# Mutating a minibinder against a Gordonia YbaB/EbfC protein

The target is a YbaB/EbfC DNA-binding family protein from Gordonia.

Target sequence: MTAQKKQPVPVVGDDGLTTVSSRTGSISVTCTAAGLPVKMTIAAASARRKPESLAREILALCRLAGTAAGVRTRGDLGGQGLDDDTLGLLGLPSRRDLVAAEAAADAFSGRGRR

Starting binder: NIDDEFAAEFARGPGNLTLTAEAFQAAGEDEKERLRRKGRDESLSPETRRAARNLVAIFEAYDEVMREHGIQ

Predicted structure:
């Protein structure tokens, strides 16, 4: 599938939490700056899905949310003067990791749902 | 504690299920095992059984994320 400009976009709230949603909005995941999920909203229709498929999509969205939070942390620390070598030692994800996580999550919103 | 009514509500409504940190923290191995038993309990409707299995799947995905962050 060609990537669309309206892919799930991480949204950072005033509380510093990062939220990502599936393309349809049927699932959203909110995580801390450390990437730990603290809230999920799942549409009731998802109760009809195969559990294995639902778990894989939720995992992809959790990983996307955590990666987005980590990329933001990487940007913040880089802006404070930490160089790429230090950021790499901290294990912070890059924008390349974010693109990959977005693609993985988007696969479940479209042709990857089975 | 998560019970049969919670699973049935997830299976039935047009509404959304919202899980917060409290639910994730309460969903230990004992609670997940109770949900697994409900997922195979023939006295419950097929919809309720599937919803229980889906709740287990949600909590297991959460556990996997926590494991990836080194939290067990």
């Amino acid at each position: 599938m060609t990537a669309q400009k309206k892919q799930p976009v991480p949204v950072v709230g005033d509380d510093g939490l990062t939220t990502v949603s599936s393309r349809t909005g049927s699932i959203s995941v909110t995580c801390t700056a450390a990437g730990l999920p603290v809230k999920m909203t799942i549409a009731a229709a998802s109760a009809r899905r195969k559990p294995e498929s639902l778990a894989r999509e939720i995992l992809a969205l959790c990983r996307l949310a955590g990666t987005a939070a980590g990329v933001r942390t990487r940007g913040d620390l880089g802006g404070q003067g930490l160089d790429d070598d230090t950021l790499g030692l901290l294990g912070l994800p890059s924008r390349r990791d974010l693109v990959a996580a977005e693609a993985a999550a988007d696969a479940f919103s479209g042709r990857g749902r089975r | 504690n998560i019970d049969d009514e919670f699973a049935a509500e997830f299976a039935r409504g047009p509404g959304n299920l919202t899980l917060t940190a409290e639910a994730f923290q309460a969903a230990g191995e004992d609670e997940k095992e109770r949900l697994r038993r409900k997922g195979r309990d023939e006295s419950l409707s097929p919809e309720t059984r599937r919803a229980a299995r889906n709740l287990v799947a949600i909590f297991e995905a959460y556990d996997e994320v926590m494991r990836e962050h080194g939290i067990q």

Every structure and effect described here comes from computational prediction, not measurement.

## Round 1: asparagine in place of Thr18, tyrosine in place of Phe24

In the starting binder, our first parent, strand residue Thr18 rests against target Lys39, and Phe24 in helix 2 against target Met40. The two mutations leave a weaker predicted binder, so neither is kept. Asn18 hydrogen-bonds to target Thr41, but Tyr24 has no stable contact. Its hydroxyl may be unwelcome beside the greasy methionine, though either mutation could be responsible.

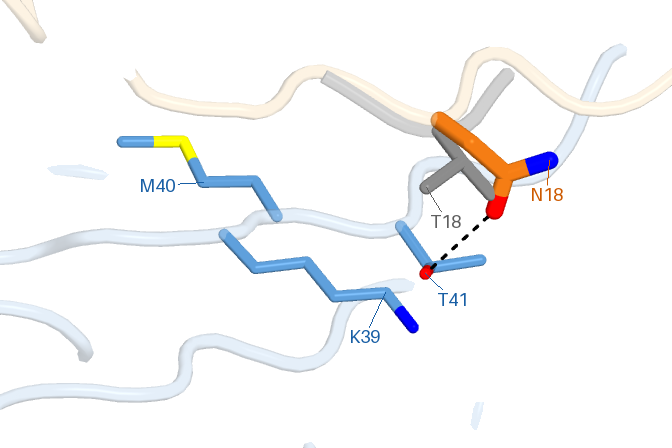
Asparagine (orange) in place of Thr18 (gray), with target Lys39, Met40 and Thr41 (blue). The close-ups each come from a single predicted structure, whose polar contacts are dashed; the text counts only contacts that most of the models share.

## Round 2: valine in place of Gly13, glutamine in place of Glu68

Loop residue Gly13 grazes target Ala44, while Glu68 in helix 4 forms a salt bridge with target Arg63. This variant is predicted to bind more weakly than the parent and is dropped. Val13 adds no real contact, and neutral Gln68 only brushes the arginine, making the lost charge pair the likely cost.

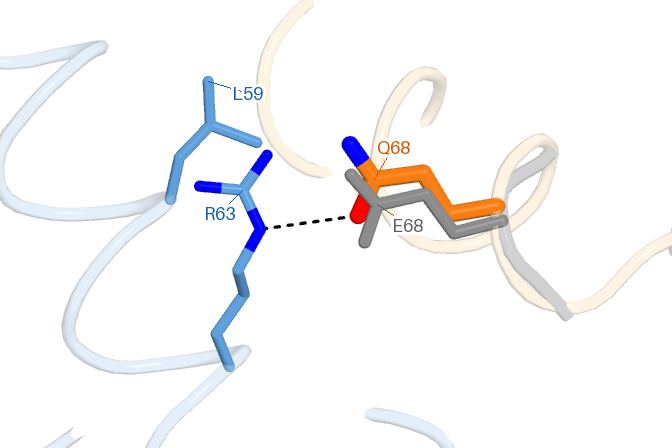
Glutamine in place of Glu68, with target Leu59 and Arg63.

## Round 3: lysine in place of Asn16, leucine in place of Arg53

Strand residue Asn16 lies against target Thr41 and Ala43, and Arg53 in helix 4 against target Pro51. The computed call is greatly improved binding, and this becomes the parent. Both new side chains only skim the target, although binder Thr18 now reaches target Thr41. The contacts don't explain so large a gain.

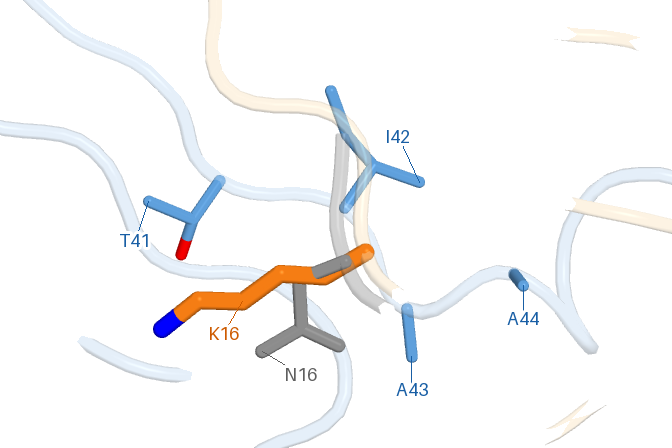
Lysine in place of Asn16, with target Thr41 through Ala44.

## Round 4: phenylalanine in place of Asp3, asparagine in place of Lys16

Asp3 in helix 1 has no lasting contact, and Lys16 skims target Thr41 through Ala44. The variant shows improved predicted binding, so both mutations carry forward. Phe3 stays off the target, while the restored Asn16 settles against target Thr41 and Ile42, and binder Phe10 gains target Ile42 and Ser46. Lys16 looks dispensable, hinting that position 53 mattered more in the previous round.

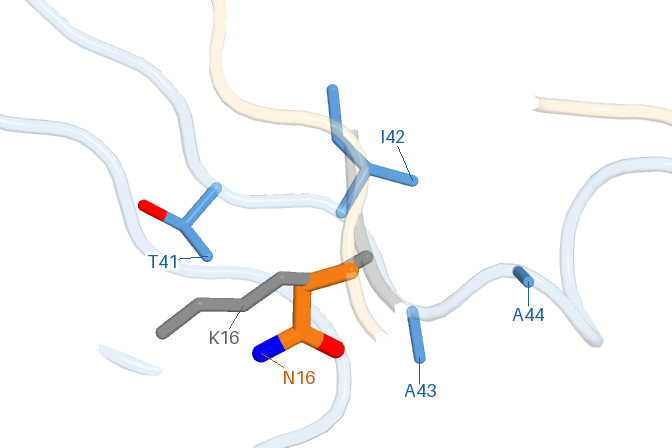
Asparagine in place of Lys16, with target Thr41 through Ala44.

## Round 5: aspartate in place of Gly13, isoleucine in place of Leu17

Gly13 sits at the edge of target Ala44, and Leu17 pairs backbone to backbone with target Ile42. These mutations leave the binder weaker in the model, and the parent stays. Yet Asp13 gains a salt bridge to target Arg48, and Ile17 keeps the pairing while adding side-chain contact. Since both replacements of Gly13 occur in losing variants, the loop may need glycine's backbone freedom.

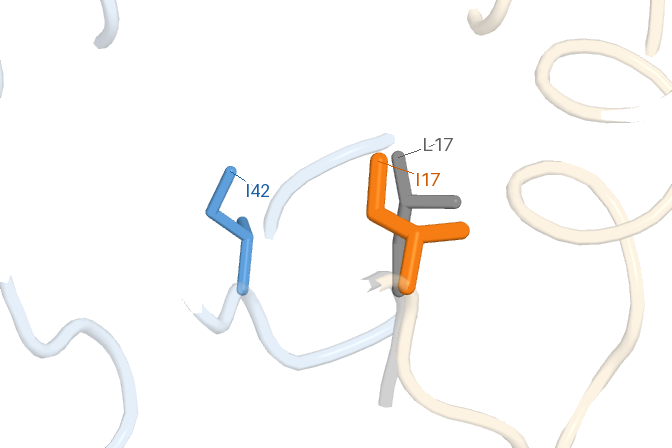
Isoleucine in place of Leu17, with target Ile42.

## Round 6: lysine in place of Phe10, phenylalanine in place of Glu68

Phe10 in helix 1 covers target Ile42, Ala44, Ser46 and Ala47, and Glu68 pairs with target Arg63. This variant is a far weaker predicted binder than the parent and is discarded. Neither new residue holds a contact. Losing both a largely nonpolar patch and a charge pair probably explains it, even though binder Glu64 takes over the arginine.

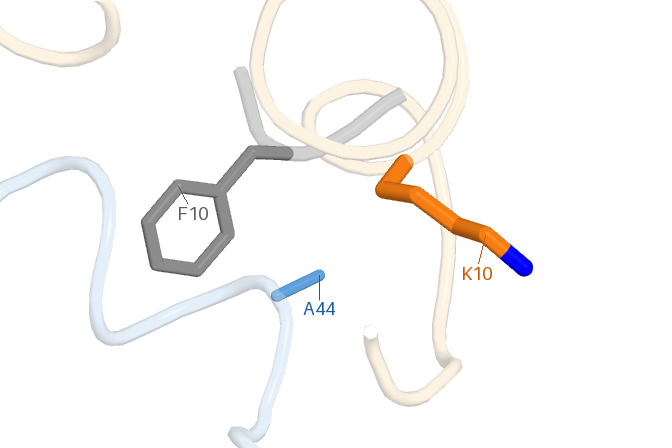
Lysine in place of Phe10 near target Ala44, with the old binder overlaid on the new pose.

## Round 7: asparagine in place of Thr18, leucine in place of Ala61

Thr18 touches target Lys39, while Ala61 in helix 4 nestles against the target helix at Ala55, Ile58 and Leu59. The computed call is sharply weakened binding, so the parent stands. Asn18 again bonds to target Thr41. Leu61 loses target Ala55, and binder Glu64 and Val65 lose their packing, suggesting that the extra bulk wedges the helices apart.

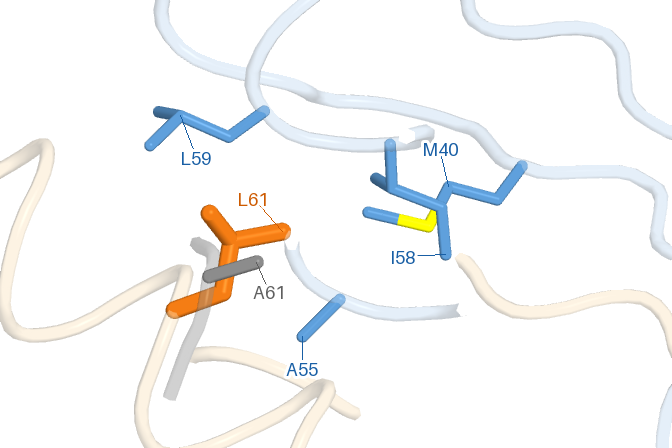
Leucine in place of Ala61, with target Met40, Ala55, Ile58 and Leu59.

## Round 8: tyrosine in place of Leu44, leucine in place of Phe59

Neither binder Leu44, in a loop, nor Phe59, in helix 4, consistently touches the target. The variant shows essentially unchanged predicted binding and is not adopted. The replacements also stay out of the interface, which is probably why they matter little.

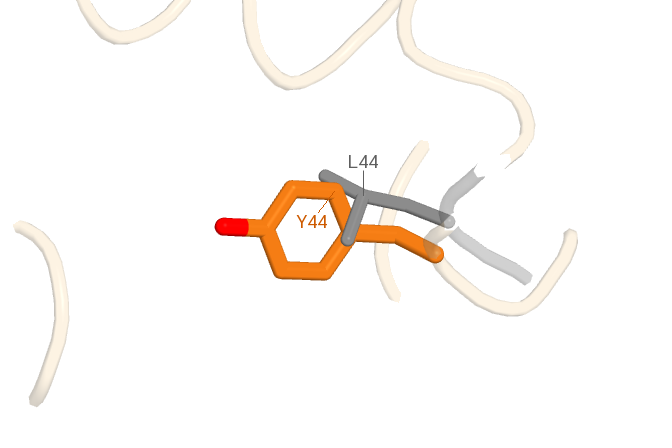
Tyrosine in place of Leu44, with no target residue close enough to draw.

## Round 9: leucine in place of Ala7, valine in place of Ile71

Ala7 in helix 1 has no stable target contact, and Ile71 in the tail leans on target Leu36. The mutations leave a stronger predicted binder, which becomes the parent. Neither Leu7 nor Val71 holds onto the target, so the contacts offer no explanation. Better packing within the binder is one possibility.

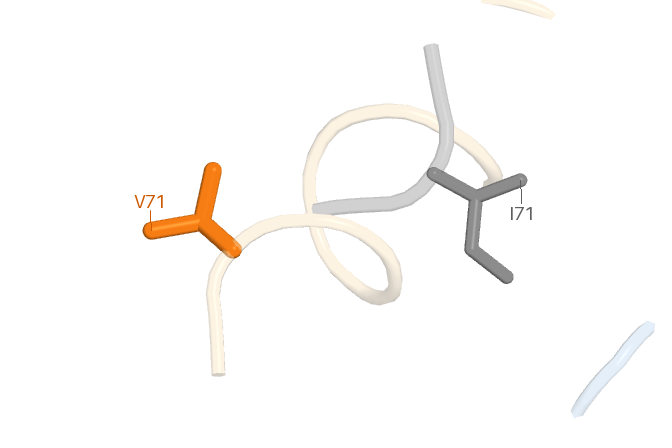
Valine in place of Ile71, with the old binder overlaid on the new pose and no target residue nearby.

## Round 10: alanine in place of Leu19, lysine in place of Arg50

Leu19 pairs its backbone with target Met40, and Arg50 in helix 4 hydrogen-bonds to the backbone of target Arg48 and Arg49. This variant is predicted to bind far more weakly than the parent and is dropped. Ala19 keeps the pairing, but Lys50 loses the Arg49 bond. Lysine may be unable to bridge both sites as arginine's broad head does, and alanine may underfill the space beside the strand.

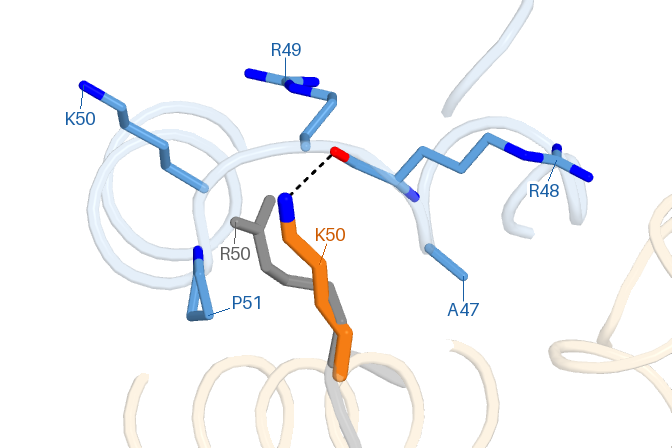
Lysine in place of Arg50, with target Ala47 through Pro51.

## Round 11: histidine in place of Arg50, lysine in place of Ala61

Arg50 grips the backbone of target Arg48 and Arg49, and Ala61 fits against target Ala55 and Ile58. The modelled call is much weaker binding, so neither mutation stays. His50 loses the Arg48 hydrogen bond, Lys61 trades target Ile58 for Leu59, and binder Leu53, Ala57 and Glu64 lose packing. Again, a large residue at 61 seems to crowd the helices.

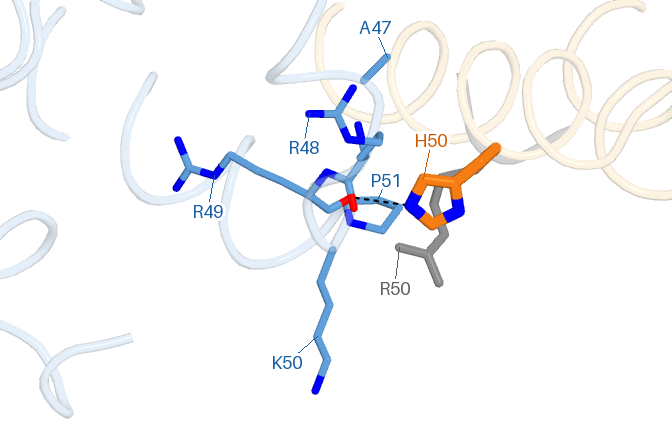
Histidine in place of Arg50, with target Ala47 through Pro51.

## Round 12: glutamate in place of Pro14, leucine in place of Phe24

Loop residue Pro14 brushes target Ala44, and Phe24 rests on target Met40. The variant shows about the same predicted binding, and the parent remains. Glu14 stays peripheral and Leu24 keeps the methionine contact, so an aromatic ring appears unnecessary there.

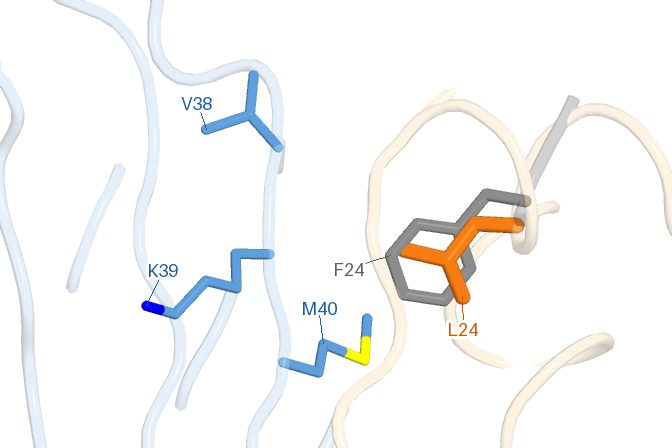
Leucine in place of Phe24, with target Val38, Lys39 and Met40.

## Round 13: leucine in place of both Asn16 and Ile58

Asn16 touches target Thr41, and the binder's Ile58, in helix 4, sits among target Ile42, Leu54 and Ile58. The mutations leave a far weaker predicted binder and are discarded. Leu16 adds target Ala43, but Leu58 loses target Leu54. This hydrophobic patch may prefer isoleucine's branching, though the two effects aren't separated.

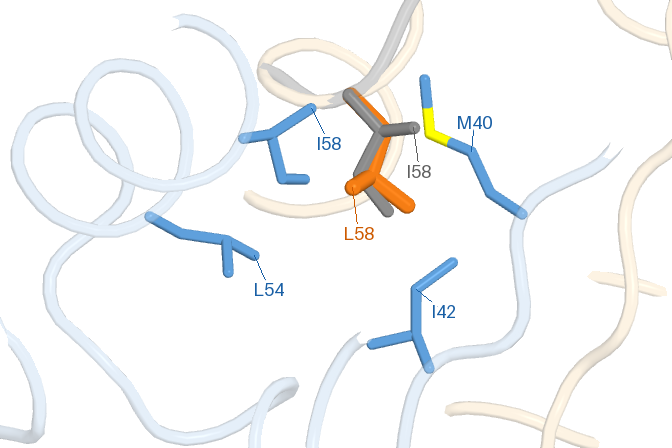
Leucine in place of binder Ile58, with target Met40, Ile42, Leu54 and Ile58.

## Round 14: arginine in place of Glu5, methionine in place of Phe24

Glu5 in helix 1 lies outside the interface, while Phe24 meets target Met40. This variant is about level with the parent in predicted binding and is not kept. Arg5 finds no partner and Met24 preserves the contact, again suggesting that several nonpolar shapes will do.

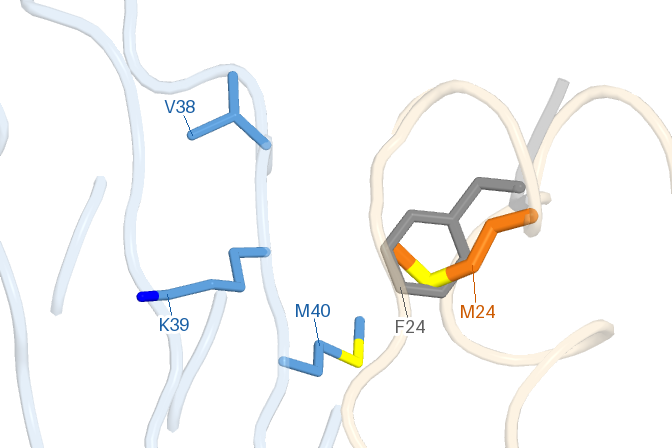
Methionine in place of Phe24, with target Val38, Lys39 and Met40.

## Round 15: methionine in place of Leu19, leucine in place of Glu68

Leu19 bonds to the backbone of target Met40, and Glu68 offsets the charge of target Arg63. The computed call is weakened binding, so the parent holds. Met19 retains the backbone bond, while Leu68 only grazes target Leu59 and Arg63. The missing salt bridge is once more a plausible cause.

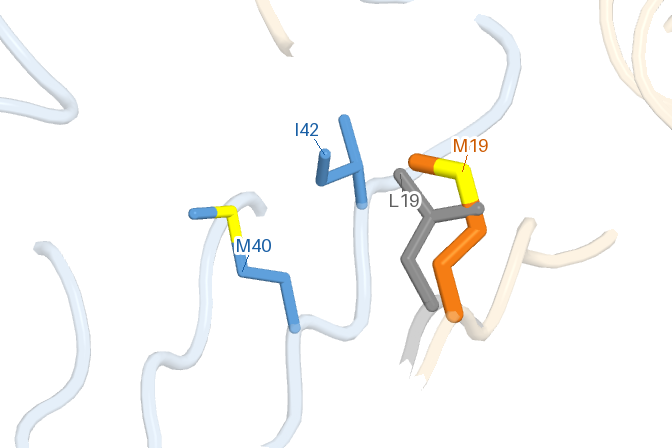
Methionine in place of Leu19, with target Met40 and Ile42.

## Round 16: leucine in place of Phe24, lysine in place of Leu53

Phe24 contacts target Met40, and Leu53 lies against target Pro51. The variant shows little change in predicted binding and is set aside. Both contacts survive, with lysine's hydrocarbon stem presumably standing in for leucine. That argues against simple charge removal as the reason for round 3's gain.

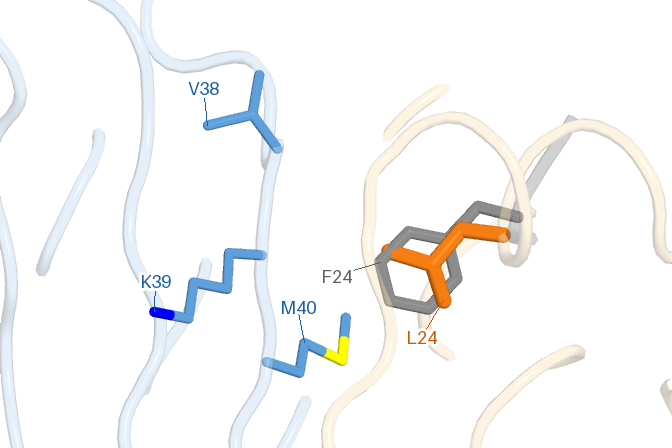
Leucine in place of Phe24, with target Val38 through Met40.

## Round 17: glutamine in place of Leu19, isoleucine in place of Ala51

Leu19 pairs with target Met40, and Ala51 in helix 4 just reaches target Ala47. These mutations leave the binder much weaker in the model and are dropped. Both contacts persist, but binder Phe10 loses target Ile42 and Ser46, and binder Asn54 loses its packing against target Ala47. Polarity at 19 or bulk at 51 may disturb these neighbours.

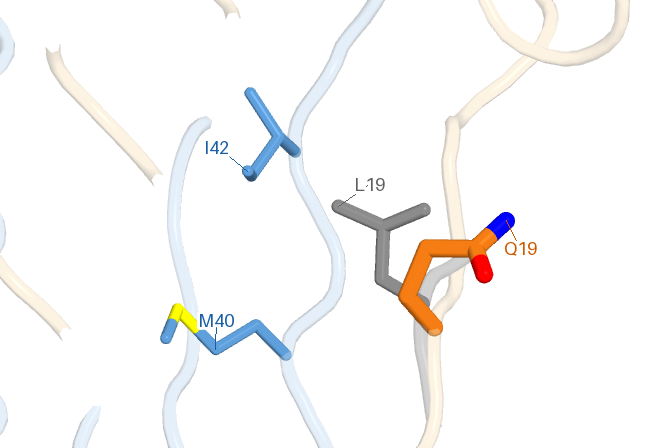
Glutamine in place of Leu19, with target Met40 and Ile42.

## Round 18: threonine in place of Asn16, phenylalanine in place of Leu53

Asn16 rests on target Thr41, and Leu53 on target Pro51. This variant is predicted to bind about as well as the parent, which stays. Both contacts remain, and Thr16 adds target Ile42. These positions seem to have room for different shapes.

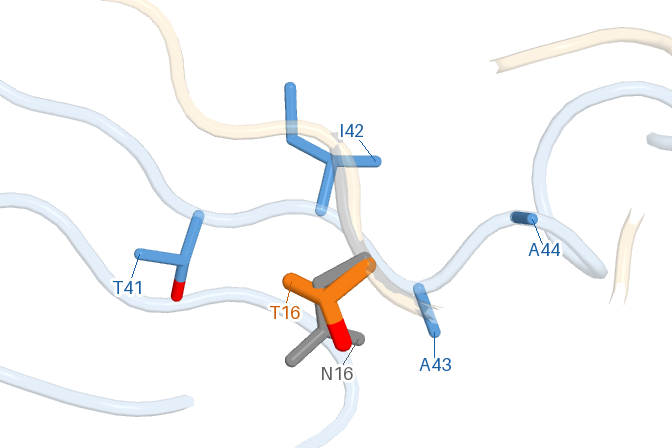
Threonine in place of Asn16, with target Thr41 through Ala44.

## Round 19: glutamate in place of Asn54, phenylalanine in place of Met66

In helix 4, Asn54 hydrogen-bonds to the backbone of target Ala47 and Arg49, and Met66 touches target Leu36. The computed call is greatly weakened binding, so neither mutation is kept. Phe66 maintains its contact, but Glu54 loses both hydrogen bonds while still touching target Pro51 and Leu54. The likely problem is that a carboxylate, unlike an amide, cannot donate to backbone carbonyls.

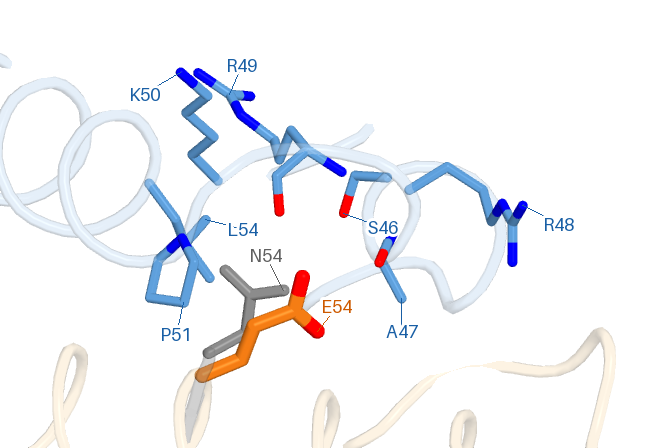
Glutamate in place of Asn54, with target Ser46 through Pro51 and Leu54.

## The resulting design

The best design comes from round 9 and is predicted to bind far better than the start. It carries phenylalanine in place of Asp3, leucine in place of Ala7, leucine in place of Arg53 and valine in place of Ile71.

Final binder: NIFDEFLAEFARGPGNLTLTAEAFQAAGEDEKERLRRKGRDESLSPETRRAALNLVAIFEAYDEVMREHGVQ

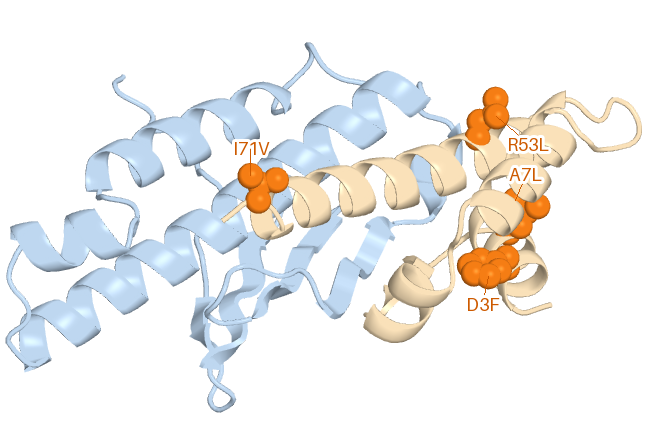
The final complex, with the target pale blue, the binder pale orange and the changed side chains as orange spheres.

## What this target wants

The predictions favor a binder whose backbone, from Gly15 to Ala21, pairs with target Val38 through Ala44, while a long helix lies along the target's helix. For packing, they favor an aromatic Phe10 over target Ile42 and Ala47, a branched Ile58 reaching target Leu54, a small Ala61, leucine at 19, and phenylalanine, leucine or methionine at 24. The favored polar anchors are binder Arg50 and Asn54, donating to the target backbone at Ala47 through Arg49, and Glu68 opposite target Arg63.

Binder positions 16 and 53 allow some variety. The predictions argue against bulk at 61, replacing Gly13, putting polar groups at 10, 19 or 24, and giving up the polar anchors. Because every round changes two residues, these single-position preferences remain inferences.